# Mutating a nanobody against an OmpR/PhoB-type domain

The target was an OmpR/PhoB-type domain-containing protein from Hyphomicrobiales.

Target sequence: MRCANGHCKNVLEFGDLSLDLHARQACVHGRPLDLINKEYQMLELLCLCSGQVVSKETFLVHLYGGIDEPETKIIDVFICKLRKKIGRETHDTVLIETVWGRGYRVNAEALA

Starting nanobody, numbered sequentially along the chain: EVQLVESGGGLVQAGGSLRLSCVASGIDISDHVLAWYRQPPGNERDWVATIYDTYISYADSVKGRFTVSRDNAKNTLYLQMNSLEPEDTATYYCWDYENDIWGQGTLVTVSS

Co-folded model of the target and the binder:
């Protein structure tokens, strides 16, 4: 997050990924990702958790608030979409990791 | 502006068939995770089916009887309902999971 001279930009940076929380915009290598609303919300949650594992159940509660929730497998579909969109810009760099039996997290190397 | 408009509901005898349509505008349905939900009279909405690309999933209560499909040229999602039972009586909605947009619904009544 960057603040200078009375204006504060809520921008999170994770290697080549940046999130502008106010504009709700994710960029990779300075190029905006074309994310649909729930895809952005998932990426935002992953980044705000700062490399901690986010379970599929946590995603569902975050995205749908416990009402009309899809089955947990839909989180895998959304992660697949996110990986494809990010991968187009990151050239073989894996940003989102699967943690078997637990969920997903931002790659620890991207946090460095 | 994203809109989803359901149609094709009506009165049908038990054992009969009906096809519902959901016409989308403001999105390309081939790029979105879409679902059918239903709300029986006096009850909460229940998930029926989800479709994204080649991924399709059904609720156990409708599996083998209902088929979801789409026509990308018409930007339309379909629900083919066969072997209808009185328990299938509900208002049927289509939903864009990623934009959190619901249609206004179409009523299906299955009589004995």
């Amino acid at each position: 997050m960057r603040c200078a001279n009375g204006h504060c930009k809520n921008v999170l940076e994770f290697g080549d990924l940046s999130l502008d929380l106010h504009a709700r915009q994710a960029c990779v290598h300075g190029r905006p990702l074309d994310l649909i609303n729930k895809e952005y919300q998932m990426l935002e949650l992953l980044c705000l958790c700062s490399g901690q594992v986010v379970s599929k159940e946590t995603f569902l509660v975050h995205l749908y608030g416990g009402i009309d929730e899809p089955e947990t497998k839909i989180i895998d579909v959304f992660i697949c979409k996110l990986r494809k969109k990010i991968g187009r810009e990151t050239h073989d760099t894996v940003l989102i990791e699967t943690v078997w039996g637990r969920g997903y997290r931002v790659n620890a190397e991207a946090l460095a | 502006e994203v809109q989803l408009v359901e149609s094709g509901g009506g009165l049908v005898q038990a054992g009969g068939s009906l096809r519902l349509s959901c016409v989308a505008s403001g999105i390309d349905i081939s790029d979105h995770v879409l679902a059918w939900y239903r709300q029986p009279p006096g009850n909460e909405r229940d998930w029926v089916a989800t479709i994204y690309d080649t991924y399709i999933s059904y609720a156990d209560s409708v599996k083998g009887r209902f088929t979801v499909s789409r026509d990308n040229a018409k930007n339309t999602l379909y629900l083919q309902m066969n072997s209808l039972e009185p328990e299938d009586t509900a208002t049927y909605y289509c939903w864009d999971y990623e934009n959190d947009i619901w249609g206004q619904g179409t009523l299906v009544t299955v009589s004995s």

All structures and effects on binding here were computed, and none was tested experimentally.

## Trial 1: His32 to Asn, Tyr55 to Phe, Glu98 to Asp

For the variant with these three mutations, predicted affinity declined. In the starting binder, His32 in CDR1 lay against target Ile36, and Tyr55 in CDR2 hydrogen-bonded to target Glu71. In CDR3, Glu98 formed a salt bridge with target Lys81.

Phe lacks the hydroxyl for that hydrogen bond, and Asp has less reach than Glu. Either could have mattered, but the variant could not be placed reliably on the target.

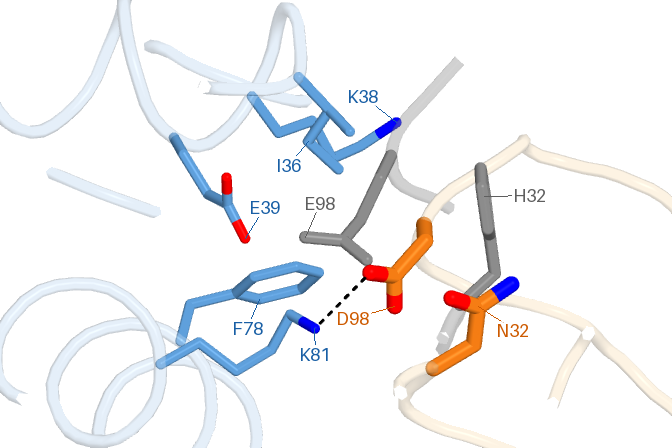
Glu98 to Asp and His32 to Asn, with old side chains gray, new ones orange, and target Ile36, Lys38, Glu39, Phe78 and Lys81 blue. Here and below, any dashes link polar atoms that lie close in one sampled model; only those that persist from model to model count as bonds in the text.

## Trial 2: Asp31 to Tyr, Thr50 to Leu

Here's the takeaway for this pair: predicted binding deteriorated sharply. Binder Asp31 had hydrogen-bonded through its backbone to target Lys81, while binder Thr50 only grazed target Ile74. No dependable complex emerged. Removing a negative charge near a lysine may have hurt, as may adding bulk at both positions.

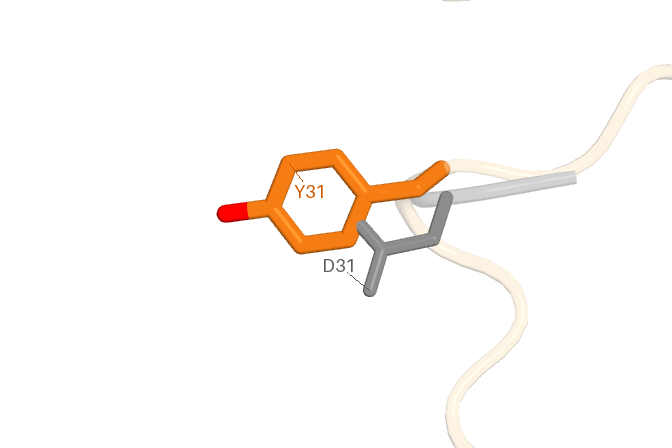
Asp31 to Tyr, overlaid on the incumbent's pose, with no target residue close enough to draw.

## Trial 3: Tyr55 to Leu, Asp100 to Asn

The computed call on Tyr55 to Leu with Asp100 to Asn was far worse. Binder Tyr55 had rested on target Val77 while bonding to target Glu71, and Leu could offer only the hydrophobic half of that arrangement. Asn100 removed a binder charge from beside target Lys38, where contact had been slight. With the variant's position uncertain, both explanations remained guesses.

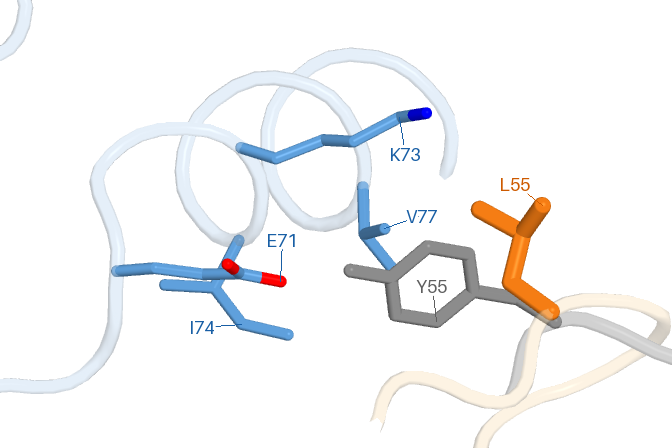
Tyr55 to Leu, overlaid on the incumbent's pose near target Glu71, Lys73, Ile74 and Val77.

## Trial 4: Asp31 to Ser, Tyr55 to Leu, Asp100 to Tyr

When these mutations were applied to the binder, modeled binding went down steeply. Leu55 again removed the hydroxyl that had reached target Glu71, and the other mutations took acids away from target Lys81 and Lys38. Weaker attraction to those lysines was a plausible cause, though there was no trustworthy structure to check.

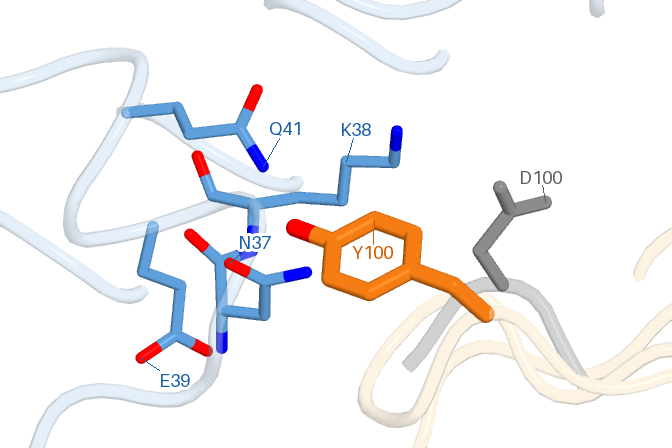
Asp100 to Tyr, superimposed on the incumbent's pose beside target Asn37, Lys38, Glu39 and Gln41.

## Trial 5: Val33 to Leu, Tyr97 to Phe, Asp100 to Glu

These three conservative mutations seemed to hurt predicted binding badly. Binder Val33 had sat against target Ile74 and Phe78, and binder Tyr97 against target Pro70 and Ile74. Leu and Phe kept the hydrophobic character, so exact shape or the tyrosine hydroxyl may have mattered. The longer acid near target Lys38 could also have contributed, and the new contacts were unresolved.

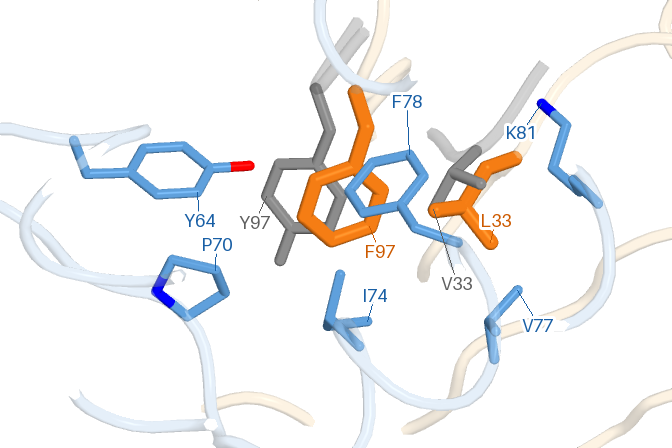
Tyr97 to Phe and Val33 to Leu among target Tyr64, Pro70, Ile74, Val77, Phe78 and Lys81.

## Trial 6: Asp31 to Gln, Tyr52 to Leu, Ser57 to Thr

For this triple variant, computed affinity fell a long way. The ring of binder Tyr52 had covered target Val77 and Lys81, while binder Ser57 merely brushed target Glu71. Losing both that ring and the charge of Asp31 may have loosened the hold around target Lys81, although the variant found no convincing placement.

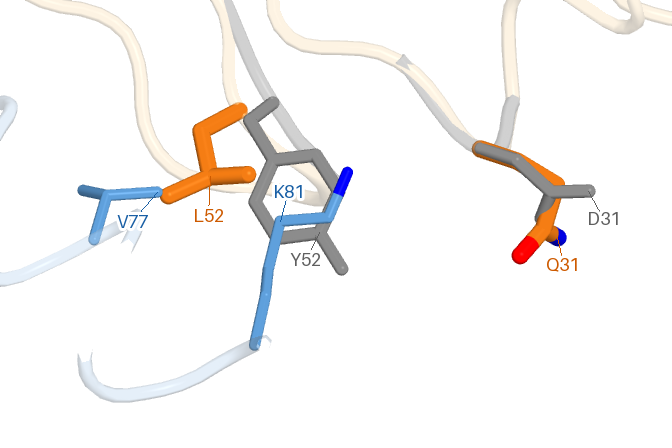
Tyr52 to Leu and Asp31 to Gln, overlaid on the incumbent's pose by target Val77 and Lys81.

## Trial 7: Val33 to Ile, Tyr55 to Leu

The takeaway for these two mutations was that predicted binding deteriorated greatly. Ile33 added a carbon where the binder already met target Ile74 and Phe78, possibly crowding them, but no reliable pose showed this. Leu55 had now appeared in three poor variants, always alongside other mutations. The starting design remained the incumbent.

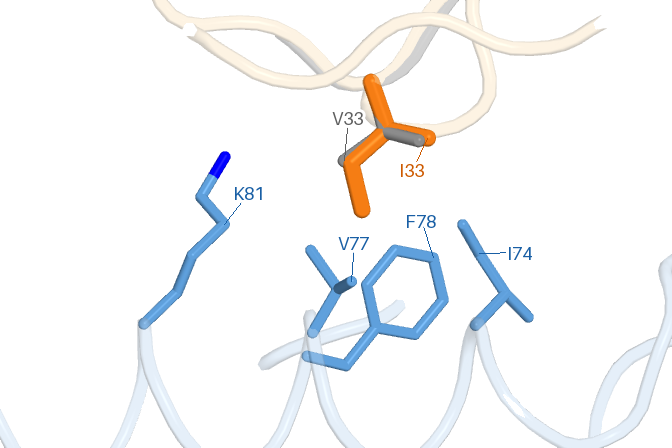
Val33 to Ile, superimposed on the incumbent's pose against target Ile74, Val77, Phe78 and Lys81.

## Trial 8: Tyr52 to Ser, Ser57 to Glu, Asp100 to Thr

The predicted call on this trio was far better, and all three mutations were carried forward. Binder Glu57 lay along target Lys73 and formed a salt bridge with it, where Ser had hardly engaged the target. Binder Thr100 settled against target Tyr64, while the small Ser52 gave up most of the contact with target Val77 and Lys81.

The surroundings shifted too. Binder Val33 now reached those same two residues, and binder Asp53 gained a salt bridge to target Lys81. In exchange, binder Trp95 left target Tyr64 and Asp68, and binder Glu98 lost its backbone-to-backbone hydrogen bond with target Lys38. Better pairing of acids with lysines probably helped, but no single mutation could be credited.

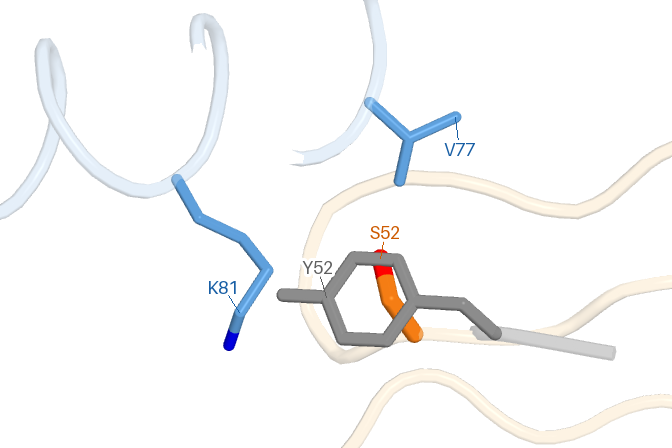
Tyr52 to Ser beside target Val77 and Lys81.

## Trial 9: His32 to Asn, Ser52 to Tyr, Glu57 to Ser

When these mutations were applied to the new incumbent, expected binding dropped sharply. Binder Tyr52 recovered its contact with target Val77 and Lys81, but Ser57 gave up the salt bridge to target Lys73, and Asn32 only skimmed target Ile36 and Lys81.

Binder Asp31 also lost the salt bridges it made in the incumbent, to target Lys81 and Lys85. Binder Glu98 returned to target Phe78 and Lys81, close to the like charge of target Glu39. The regained packing apparently could not pay for the poorer electrostatics.

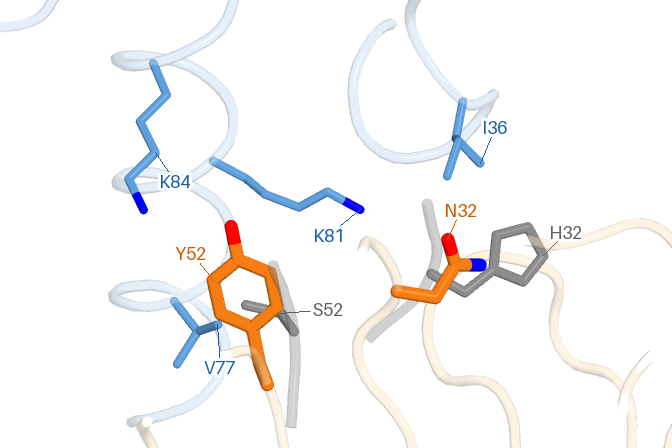
Ser52 to Tyr and His32 to Asn near target Ile36, Val77, Lys81 and Lys84.

## Trial 10: Asp31 to Glu, His32 to Met, Tyr97 to Asp

This combination seemed to do serious harm to modeled binding. Binder Asp31 and His32 had both leaned on target Ile36, and binder Tyr97 had covered target Pro70 and Ile74. A short, charged Asp is a poor match for that nonpolar pair. It was a reasonable suspect, but the complex was too uncertain to clear the CDR1 mutations.

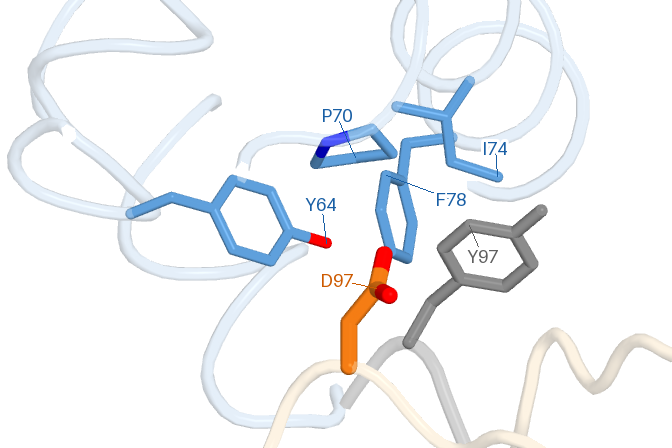
Tyr97 to Asp, overlaid on the incumbent's pose near target Tyr64, Pro70, Ile74 and Phe78.

## Trial 11: Ser52 to Asn, Thr54 to Ala, Tyr97 to Arg

For the variant carrying these three, predicted affinity declined severely. Binder Ser52 had made little contact, whereas Thr54 had rested against target Cys80 and Lys84. Ala shortened that side chain, and Arg97 replaced the ring on target Pro70 and Ile74 with a flexible, charged chain. Both may have cost packing, though no credible pose emerged.

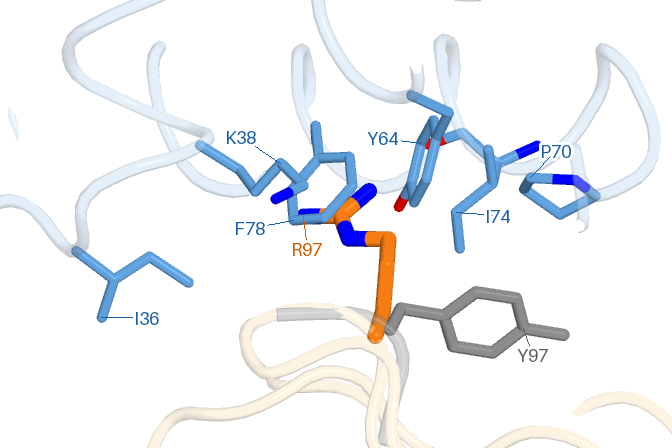
Tyr97 to Arg, superimposed on the incumbent's pose among target Ile36, Lys38, Tyr64, Pro70, Ile74 and Phe78.

## Trial 12: Asp31 to Glu, Glu98 to Pro

Here's the takeaway for Asp31 to Glu with Glu98 to Pro: computed binding deteriorated heavily. Binder Glu98 had stretched along target Ile36, Asn37 and Lys38, hydrogen-bonding to the backbone of the last two. Proline's side chain cannot make those bonds, and it constrains the loop. The longer Glu31 might also have misaligned the bridges to target Lys81 and Lys85, but the variant's contacts could not be established.

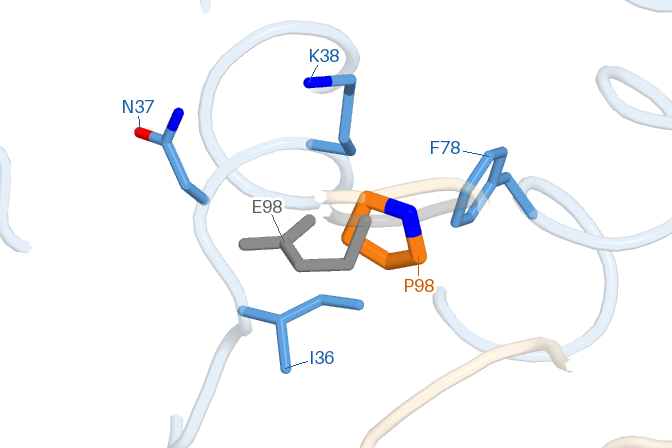
Glu98 to Pro, overlaid on the incumbent's pose beside target Ile36, Asn37, Lys38 and Phe78.

## Trial 13: Thr54 to Ala, Tyr97 to Met

The modeled call on this pair was far worse. Binder Ala54 lost target Cys80 and scarcely reached target Lys84. Yet Met97 kept the backbone hydrogen bond to target Tyr64 and the packing on target Pro70 and Ile74, while binder Trp95 and Trp102 gained contacts with target Asp68. The contacts did not readily explain so large a drop.

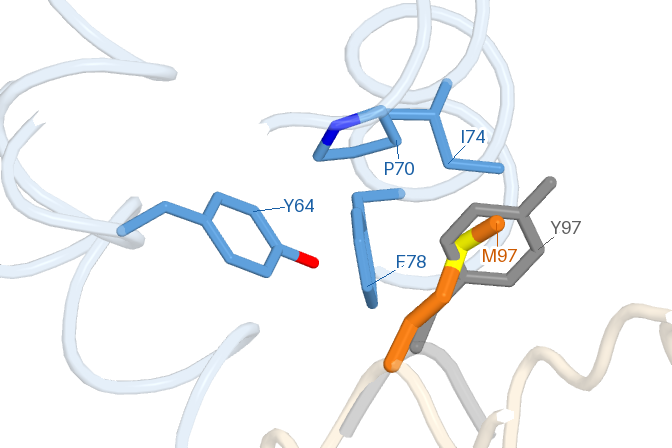
Tyr97 to Met against target Tyr64, Pro70, Ile74 and Phe78.

## Trial 14: His32 to Asn, Tyr55 to Asp

When these two mutations were applied, predicted binding stayed about flat, and the incumbent was kept. Binder Asn32 retained only a light touch on target Ile36. Binder Tyr55 had lain against target Lys73 and Val77, whereas Asp55 made no lasting contact. Neither ring appeared essential in this background, although opposing effects could have canceled out.

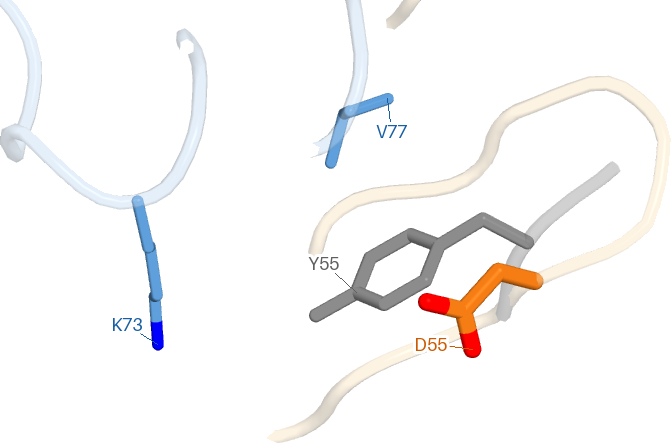
Tyr55 to Asp near target Lys73 and Val77.

## Trial 15: Ser52 to Trp, Tyr55 to Ser

Ser52 to Trp with Tyr55 to Ser seemed to help predicted binding, and the variant became the incumbent. Binder Trp52 pressed against target Val77 and Lys81, which Ser had hardly reached. Binder Ser55 let go of target Lys73 and Val77, and binder Thr54 lost target Cys80.

A broad indole ring suits a valine and the hydrocarbon stem of a lysine, and shrinking position 55 may have made room for it. Unlike in trial 9, a ring arrived at position 52 with the salt bridges intact.

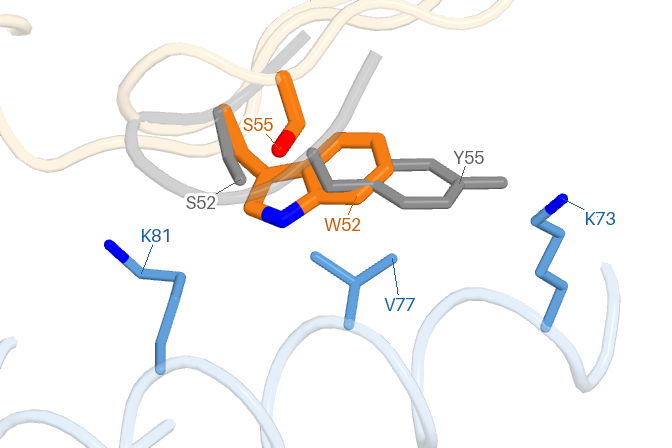
Ser52 to Trp and Tyr55 to Ser beside target Lys73, Val77 and Lys81.

## Trial 16: Asp31 to Asn, Thr100 to Tyr

For this double variant, predicted affinity declined steeply. Binder Asn31 kept the backbone hydrogen bond to target Lys81 but lost the salt bridges to target Lys81 and Lys85. Both it and binder His32 stopped packing against target Ile36.

Binder Tyr100 held on to target Tyr64, added contact with target Asp68, and hydrogen-bonded to the target backbone at Ile67 and Asp68. The losses in CDR1 probably outweighed those gains.

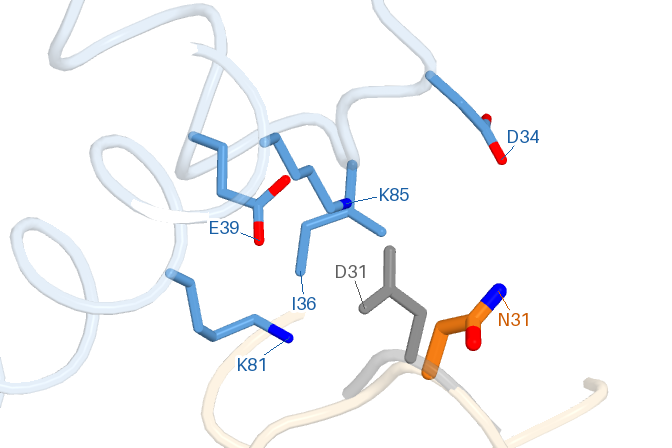
Asp31 to Asn among target Asp34, Ile36, Glu39, Lys81 and Lys85.

## The final design and what this target wants

The best design came from trial 15 and was predicted to bind far better than the start, with moderate confidence in its modeled interface. It carried Tyr52 to Trp, Tyr55 to Ser, Ser57 to Glu and Asp100 to Thr.

Final sequence: EVQLVESGGGLVQAGGSLRLSCVASGIDISDHVLAWYRQPPGNERDWVATIWDTSIEYADSVKGRFTVSRDNAKNTLYLQMNSLEPEDTATYYCWDYENTIWGQGTLVTVSS

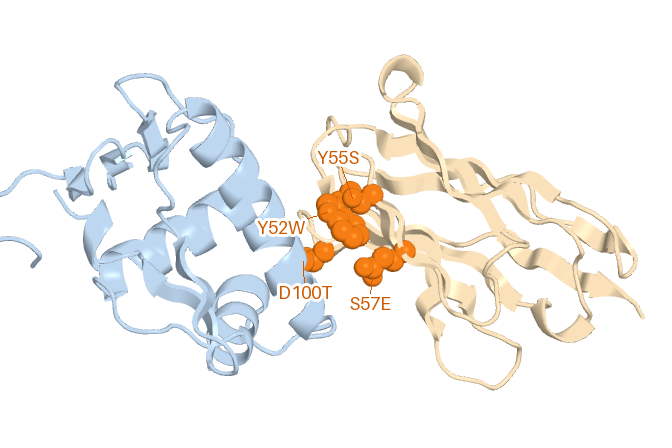
The whole final complex, with the target pale blue, the binder pale orange, and side chains that differ from the start as orange spheres.

Every trial combined mutations, so preferences at single positions are inferences. The predictions favored acids facing the target's helical lysines: binder Asp31 for Lys81 and Lys85, binder Asp53 for Lys81, and binder Glu57 for Lys73.

They also favored close hydrophobic packing. A compact Val33 met target Ile74, Val77 and Phe78, an aromatic Tyr97 covered target Pro70 and Ile74, and Trp52, paired with a small residue at 55, lay on target Val77 and Lys81. Binder Glu98 supplied hydrogen bonds to the target backbone at Asn37 and Lys38, and binder Thr100 rested on target Tyr64.

The predictions disfavored variants that replaced binder Asp31, Tyr97 or Glu98, even conservatively, enlarged Val33, or gained packing while giving up salt bridges to the target's lysines.